# Nanobody substitutions against EsuE

The target is EsuE from Lactobacillales.

Target sequence: MSLLHLDFKSTALRHSTSLYAIIPEVTENFSRDQYQVLYLLHGMGDDYTKWVRRTNIEQYVRNYQLVVISAGFANSFYTNMKHGDDYWTFLTEELPSITNKLISISHDRKDHFVAGMSMGGFGAFKWALNKPEMFEVAGSFSGVLDPTAFFNDHDKGLLTALHLTGSEHYLKDVYDQVWGHGTTLAKTKNDLSWLLTHQQDQELPELYQYCGTEDPILQFNQKFADTADSLPSIRHNFYKSPGHHDWNYWDSCIHDFLDKLPLRK

Starting nanobody sequence: QVQLQESGGGLVQPGGSLRLSCAASGFTVDDYLMSWVRQAPGEGREWVSSITHIDSKTYYADSVKGRFTIARDNVKNTLYLLMDSLKSDDTAVYYCARLDIEEGTTSWGQGTQVTVSS

In silico complex, binder last:
């Protein structure tokens, strides 16, 4: 099992950035075009290191023909930012291109996965629902699945549980930088429930949601699940269990999620 | 206020039939995608059937095709699920759901219990 640290100049971001790649050891039984890929997306305030530093992800994937990619997205909400860098283009175009050139990945949609926590859970579903042909399975762990409601929520309990105490101004600044002051997200690429109802003729990835019962963001996850569960032909699973908005919970989520994936050993 | 009230559940023998009703108020059932969703004890939700508002197309889960029929009565503003050839695996709470496709939002009833006793 190898941990690769890549520093590179991003064309989309127009500056240097970094990623971690967890790469299985090559054996005589593996061919180059048989590696599966999991893109693992981080939350607000985090970086490309957090999945490796805060979970046992390396141990969990040790026996699979799976490459795990963790890149840095700042607080972009996986968006080409109004006042910042083009993180949607970086995510959806550049990161897969770099991955394919550096590491031989299967070209089969059935071997491609995405997951993330909090902002990264939003990012995972945003990517999978806007590019459904790319992924077989997508996972959201305590995802910000209703960003309009999240950014309009001034409940101090929510801010404390998310470690954003005293941060109403900070959240407003994030929204303004990402989408711009006064911009609405309804019926856009950022409206995940709306995307579900407007892609019925498209085979969507299988969707897995996880959220802790003590997580104040549960309400946004339940709302998304209610929409998904009411639609014909949606492969959707929602697991609620005791837990908070924290890395201990997300470590358990990624461990369980890997057991749901059609992984090759 | 949008409200959905399910009724018509109960205990039935395998091979039996039931008709579930969902009385709607605060909206017109033929203006929305309407669904039946069920949940067996200890399991996740399972989509059962839908009827679209635009062309009244009906959709069924594979587990119920040929046995269940979704219908609506616009005069009574009521959604129905006609269940025939019931099996023990059909035991669940059945929910009526309204989907606003344009907004991507849902409204749900409280559910009605169906028990198929083998």
């Amino acid at each position: 099992m190898s941990l690769l640290h890549l520093d590179f100049k991003s064309t989309a971001l127009r500056h240097s950035t970094s990623l971690y790649a967890i790469i299985p050891e090559v054996t005589e039984n593996f061919s180059r075009d048989q590696y599966q890929v999991l893109y693992l997306l981080h939350g607000m305030g985090d970086d490309y290191t957090k999945w490796v530093r805060r979970t046992n992800i390396e141990q969990y994937v040790r026996n699979y023909q799976l490459v795990v990619i963790s890149a840095g997205f700042a607080n972009s909400f996986y968006t080409n930012m109004k006042h910042g860098d083009d993180y949607w283009t970086f995510l959806t175009e550049e990161l897969p291109s770099i991955t394919n050139k550096l590491i031989s990945i299967s070209h089969d949609r059935k071997d491609h996965f995405v997951a993330g926590m909090s902002m990264g859970g939003f990012g995972a579903f945003k990517w999978a629902l806007n590019k459904p042909e790319m992924f077989e399975v997508a996972g959201s762990f305590s995802g910000v699945l209703d960003p309009t409601a999240f950014f309009n929520d001034h409940d101090k309990g929510l801010l404390t549980a998310l470690h954003l105490t005293g941060s109403e101004h900070y959240l407003k600044d994030v929204y303004d930088q990402v989408w711009g002051h006064g911009t609405t997200l309804a019926k856009t690429k950022n409206d995940l429930s709306w995307l579900l109802t407007h892609q019925q003729d498209q085979e969507l990835p299988e969707l897995y949601q996880y959220c802790g019962t003590e997580d104040p963001i549960l309400q946004f996850n339940q709302k998304f699940a209610d929409t998904a569960d009411s639609l014909p032909s949606i492969r959707h699973n929602f697991y609620k269990s005791p837990g908070h908005h924290d890395w201990n919970y997300w470590d358990s989520c990624i461990h369980d999620f890997l057991d749901k994936l059609p992984l090759r050993k | 206020q949008v409200q959905l009230q399910e009724s018509g559940g109960g205990l039935v023998q395998p091979g039996g039939s039931l008709r579930l009703s969902c009385a709607a108020s605060g909206f017109t059932v033929d203006d929305y995608l309407m669904s039946w969703v069920r949940q067996a004890p200890g399991e996740g939700r399972e989509w059962v059937s839908s009827i679209t508002h635009i062309d009244s197309k009906t959709y069924y889960a594979d587990s119920v095709k040929g046995r269940f029929t979704i219908a609506r009565d616009n005069v009574k503003n009521t959604l129905y699920l006609l269940m025939d050839s019931l099996k023990s695996d059909d035991t669940a709470v059945y929910y009526c759901a309204r989907l606003d496709i344009e907004e991507g939002t849902t409204s749900w009833g409280q559910g009605t219990q169906v028990t198929v006793s083998s």

All structures and binding outcomes described here are computed predictions, not measurements.

## 1. Leucine to valine at position 99

What does L99→V do in the binder's CDR3?

Result: Predicted affinity increases sharply, and the variant becomes the incumbent, the design that later steps build on. L99 lies against target T197 and L231, whereas V99 meets S230 and L231. Binder W108 gains a hydrogen bond to the backbone of target D226, while binder G104 loses its backbone bond to target T227. The shorter side chain may let the surfaces settle together better.

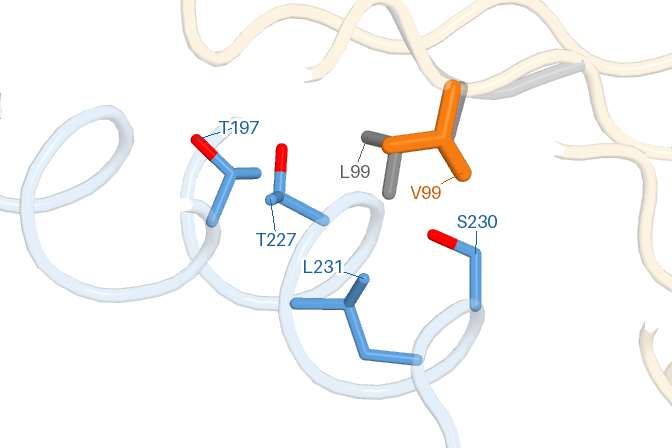
L99→V, with the old side chain in gray, the new one in orange, and target T197, T227, S230 and L231 in blue. Each close-up shows one of several predicted models, with close polar atoms joined by dashes; the text goes by what most predictions agree on, which may be fewer bonds.

## 2. Serine to lysine at position 50

How does the binder fare with S50→K in CDR2?

Result: It ranks far worse, so the incumbent stays. S50 rests against target P232, but the lysine variant cannot be placed reliably on the target. A long, charged side chain probably fits poorly beside the nonpolar proline ring.

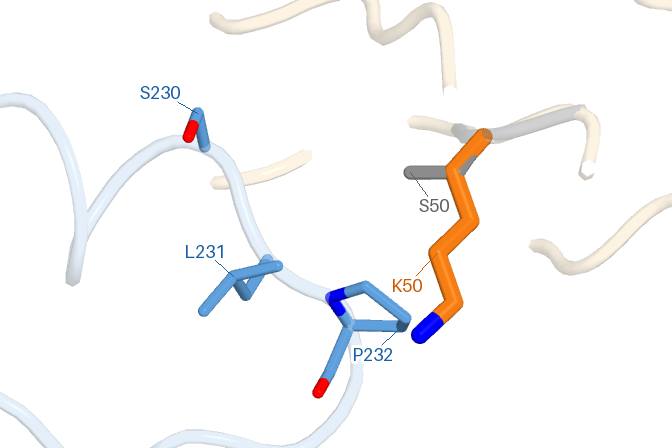
S50→K, laid onto the earlier design's pose, with target S230, L231 and P232.

## 3. Isoleucine to glycine at position 54

What follows from I54→G, also in CDR2?

Result: The variant comes out ahead in the prediction and becomes the incumbent. Neither residue makes a consistent contact with the target, so the contacts do not explain the gain.

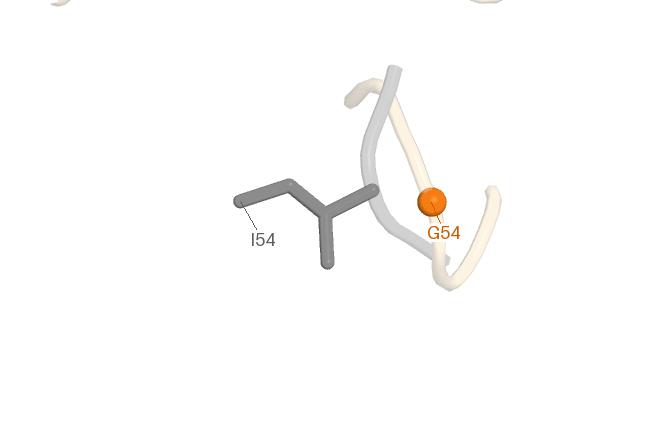
I54→G, with no target residue near enough to be drawn.

## 4. Valine to tyrosine at position 99

How does V99→Y in CDR3 compare with the incumbent?

Result: It is expected to be a much weaker binder, and V99 stays. Valine sits against target L231, while tyrosine leaves the complex without a dependable predicted arrangement. Together with step 1, this suggests room for only a compact side chain.

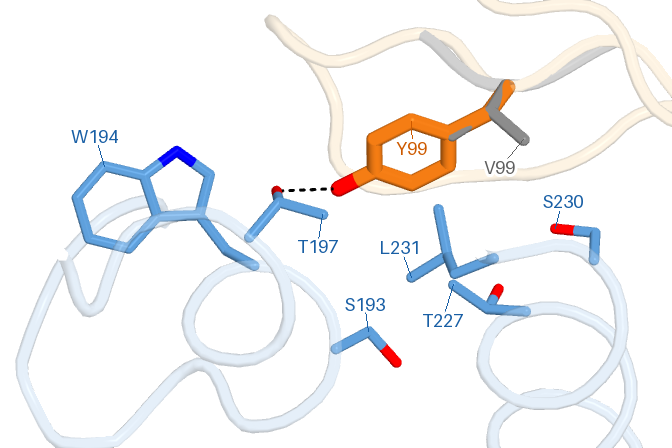
V99→Y amid target residues including W194, T197, S230 and L231.

## 5. Alanine to glutamine at position 97

What happens with A97→Q at the base of CDR3?

Result: Predicted affinity decreases steeply, so A97 is retained. Alanine only grazes target S230, and no convincing docked structure emerges with glutamine. The longer, polar side chain may have too little space here.

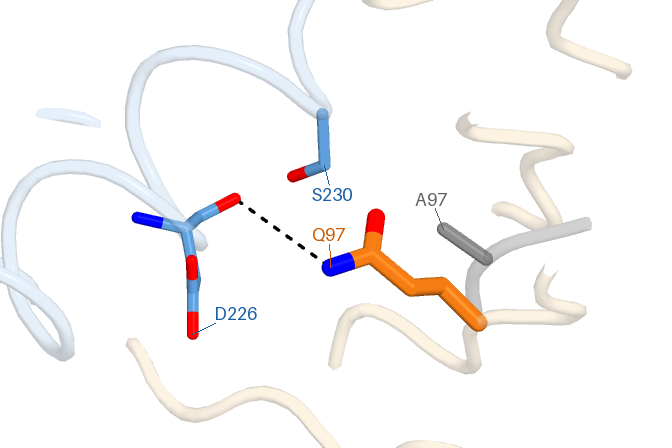
A97→Q beside target D226 and S230.

## 6. Serine to leucine at position 50

What is the effect of S50→L, a nonpolar substitution in CDR2?

Result: The variant falls far behind in the prediction and is set aside. Leucine contacts target P232 just as serine does, so the contacts leave the drop unexplained. Since lysine also fares badly, size is a plausible cause.

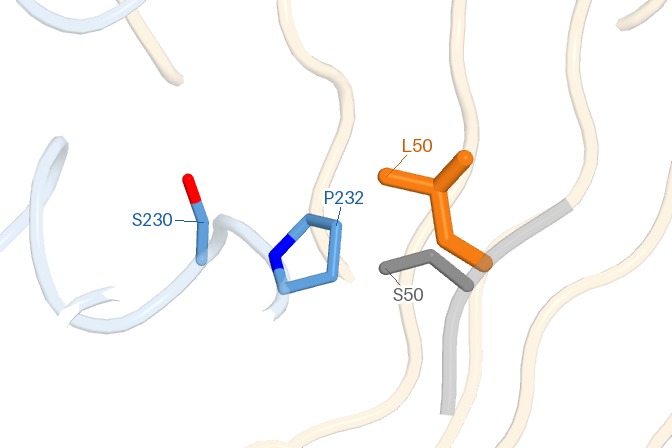
S50→L next to target S230 and P232.

## 7. Threonine to leucine at position 106

Where does T106→L in CDR3 rank?

Result: It ranks much worse, leaving the incumbent in place. T106 lies against target T227, but leucine touches target D226 and S230 instead. Binder W108 loses its hydrogen bond to the backbone of target D226. Target D229 loses packing from binder R45 and W108, though it gains some from binder W47. The larger side chain appears to disturb the neighboring framework contacts.

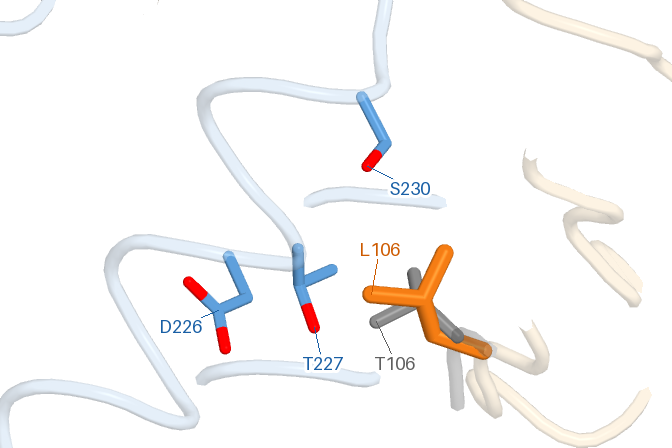
T106→L with target D226, T227 and S230.

## 8. Glycine to alanine at position 104

What does adding a methyl group through G104→A do in CDR3?

Result: It is predicted to diminish binding, and G104 stays. Glycine lightly brushes target S193, W194, T197 and T227. Alanine presses on S193 and W194, but backbone hydrogen bonds from binder I101 to target H198 and from binder E102 to target W194 disappear. Even a methyl group may shift the loop.

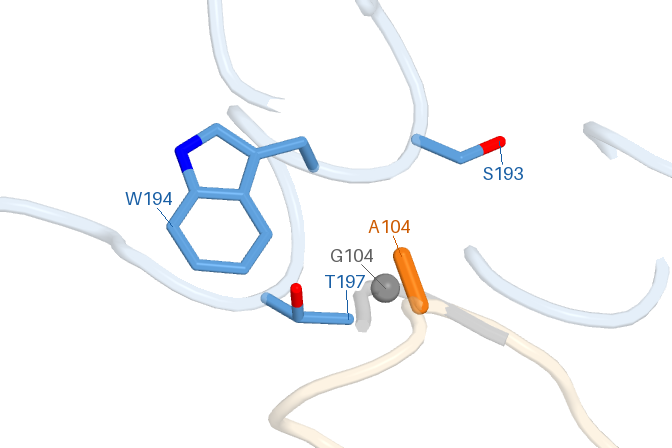
G104→A facing target S193, W194 and T197.

## 9. Glycine to valine at position 104

How does G104→V fare at the same CDR3 site?

Result: Predicted affinity decreases greatly, and the incumbent holds. Where glycine skims the target helices, valine yields no trustworthy placement of the binder. Its branched side chain probably aggravates the crowding or backbone strain that alanine suggests.

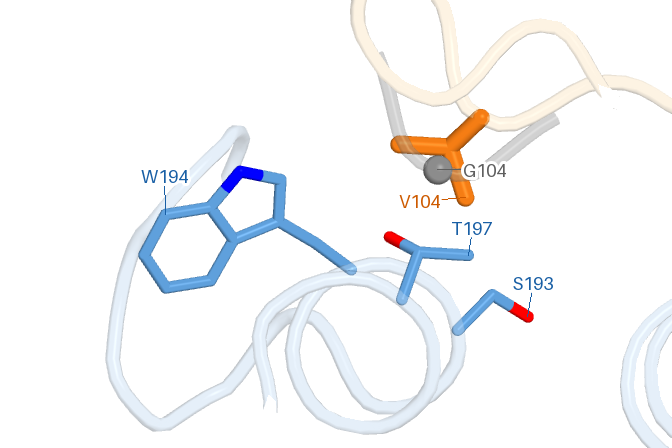
G104→V near target S193, W194 and T197.

## 10. Threonine to isoleucine at position 106

What comes of T106→I, which preserves threonine's branching in CDR3?

Result: The variant is expected to be a far weaker binder and is not kept. Isoleucine retains the contact with target T227 and adds S230. However, binder I101 no longer packs against target T197, and binder W108 loses its hydrogen bond to target D226 and its packing on D229. As with leucine, extra bulk or the missing hydroxyl may be responsible.

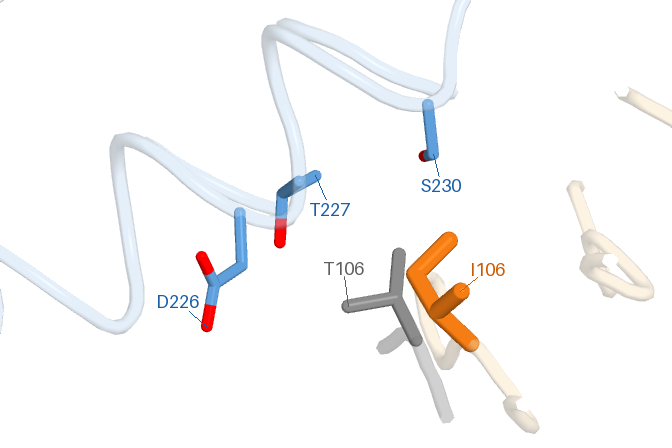
T106→I alongside target D226, T227 and S230.

## 11. Isoleucine to serine at position 101

How does I101→S in CDR3 affect the prediction?

Result: It ranks far worse, so I101 remains. Serine keeps the backbone hydrogen bonds to target T197 and H198 but gives up isoleucine's packing against T197. The nonpolar side chain seems to contribute something that backbone bonds cannot replace.

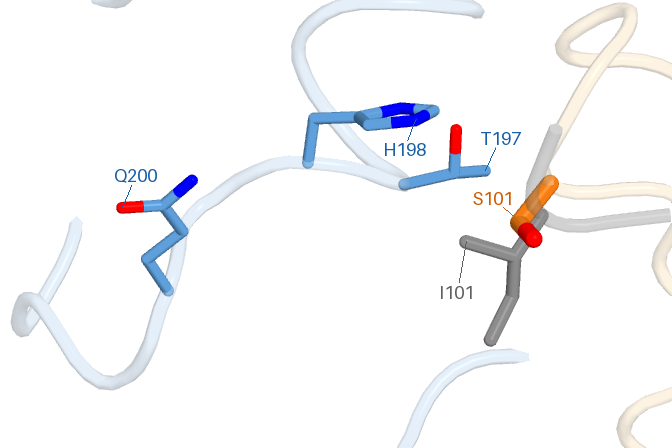
I101→S with target T197, H198 and Q200.

## 12. Leucine to valine at position 33

What happens when L33→V shortens a CDR1 side chain?

Result: The substitution is predicted to diminish binding greatly and is dropped. L33 makes glancing contact with target S230, while valine has no persistent target contact. Binder W108 also loses its hydrogen bond to the backbone of target D226. Leucine may help support the binding surface, since its light contact hardly explains so large an effect.

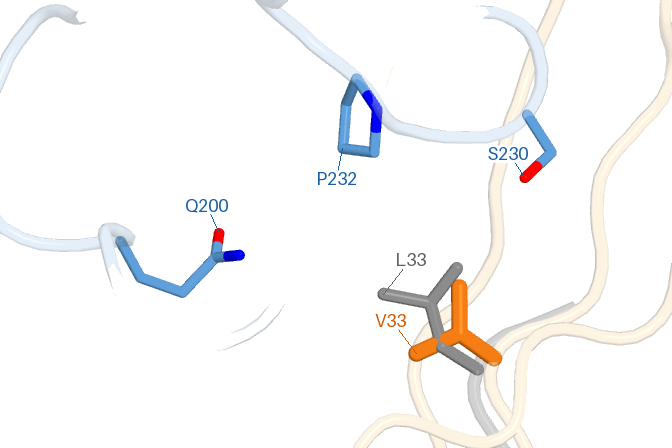
L33→V with target Q200, S230 and P232.

## 13. Isoleucine to asparagine at position 101

Where does I101→N in CDR3 leave the design?

Result: It comes out far behind in the prediction, and the incumbent is unchanged. Asparagine keeps both the packing and the backbone hydrogen bond with target T197, but loses the bond to H198. The bond from binder W108 to target D226 also goes. Taken with serine, this suggests that touching T197 is not enough and that nonpolar character or shape matters.

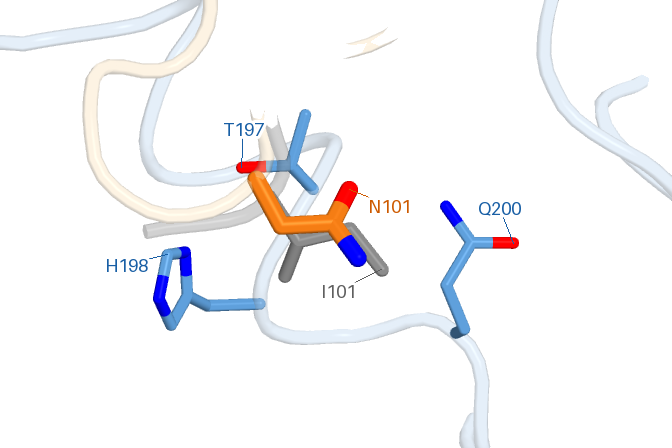
I101→N beside target T197, H198 and Q200.

## 14. Glutamate to threonine at position 103

What does removing a CDR3 charge with E103→T do?

Result: Predicted affinity increases, and this variant becomes the incumbent. E103 forms a salt bridge with target K187, whereas threonine only brushes target D191 and W194. Binder G104 regains its backbone hydrogen bond to target T227. Meanwhile, binder V99 loses its packing on target L231, and binder I101 and W108 lose their hydrogen bonds to target H198 and D226, respectively.

A smaller, neutral neighbor for binder E102 may let the loop sit more comfortably, though these mixed changes give no clear explanation. They also caution against blaming earlier drops on the H198 or D226 bond alone.

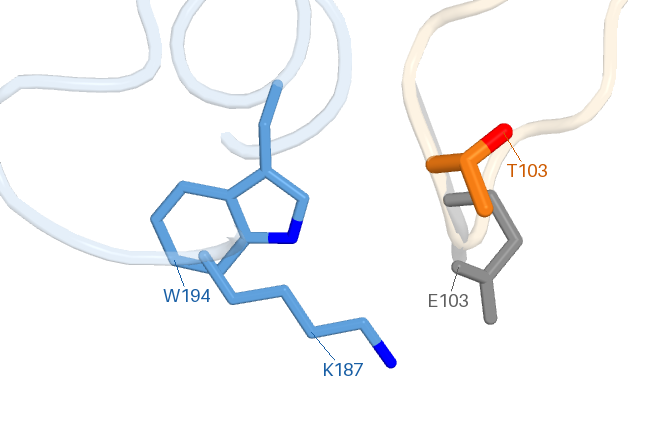
E103→T near target K187 and W194.

## 15. Tyrosine to phenylalanine at position 59

How does Y59→F in CDR2 compare?

Result: Predicted affinity is essentially unchanged, and the incumbent keeps Y59. Tyrosine just reaches target P232, and phenylalanine lies more fully against it. Neither the hydroxyl nor the closer contact appears decisive.

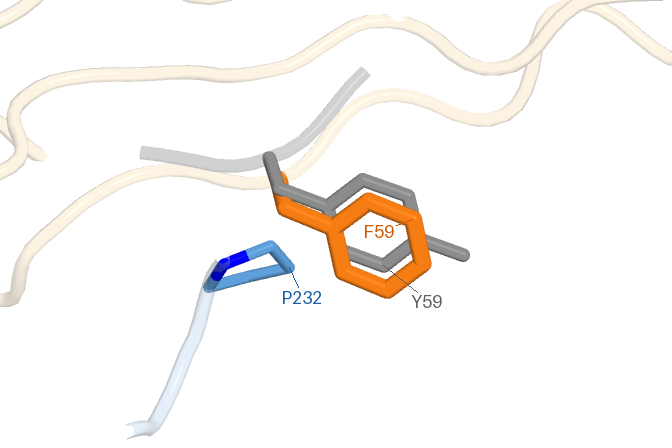
Y59→F next to target P232.

## 16. Serine to tryptophan at position 50

What is the outcome of S50→W in CDR2?

Result: The variant is expected to be a much weaker binder, so S50 stays. In the incumbent, serine touches target S230 and P232 only lightly, while tryptophan packs against L231 and P232. Accommodating the large ring probably costs more than the added contact returns.

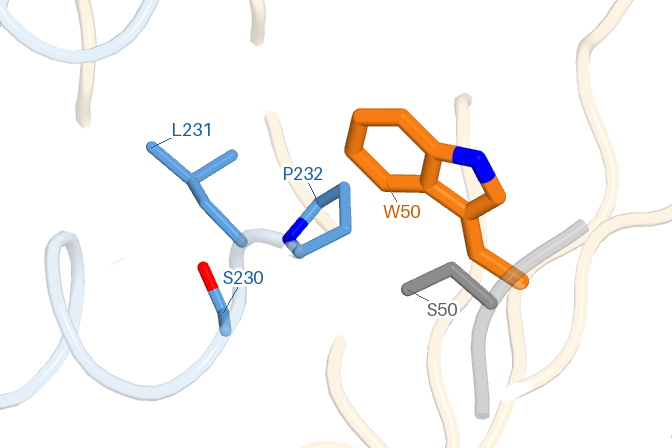
S50→W with target S230, L231 and P232.

## 17. Serine to tyrosine at position 50

How does the binder respond to S50→Y in CDR2?

Result: It ranks far worse, and the incumbent stands. Tyrosine rests on target P232, replacing serine's light contacts with S230 and P232. Charged, aliphatic and aromatic replacements all fare badly here, which points to their shared feature, greater size.

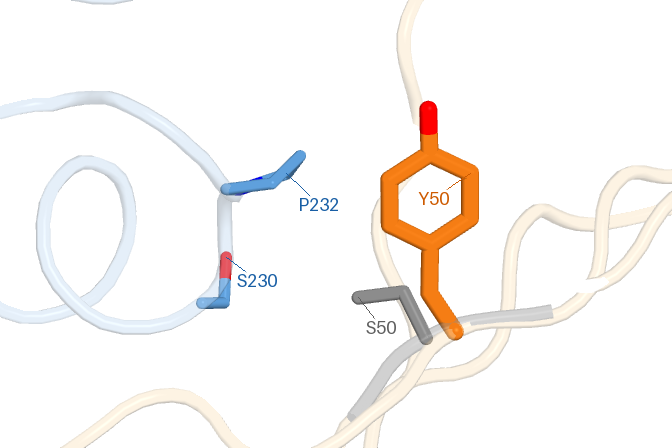
S50→Y beside target S230 and P232.

## The best-ranked design

The best design of the series carries I54→G/L99→V/E103→T. It ranks far better than the start, and its interface is predicted with confidence.

Final sequence: QVQLQESGGGLVQPGGSLRLSCAASGFTVDDYLMSWVRQAPGEGREWVSSITHGDSKTYYADSVKGRFTIARDNVKNTLYLLMDSLKSDDTAVYYCARVDIETGTTSWGQGTQVTVSS

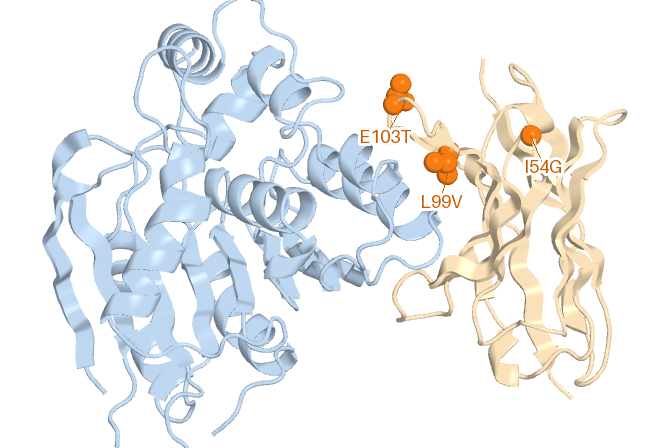
The whole final complex, with the target in pale blue, the binder in pale orange and the side chains that differ from the start as orange spheres.

## What the predictions favor against EsuE

The favored binder uses both CDR3 and its framework. In CDR3, I101 packs against target T197, T106 rests on target T227, and E102 forms a salt bridge with target K187. The backbones of binder I101, E102 and G104 hydrogen-bond to target T197, W194 and T227, respectively.

In the framework, positively charged R45 pairs with target D226 and D229, aromatic W47 covers target S230, L231 and P232, and binder W108 lies against target D226. In CDR1, S35 hydrogen-bonds to the backbone of target S230. These binder residues, like E102, are never varied, so their importance is inferred from the modelled structure alone.

Among the binder residues compared, the predictions favor compact valine at 99, nonpolar isoleucine at 101, threonine at 103 and 106, leucine at 33 and glycine at 54. Position 59 accepts tyrosine or phenylalanine. They disfavor polar replacements for I101, shortening L33 and, most consistently, added bulk at S50, A97, V99, G104 and T106, even where the larger side chain makes new contacts with the target.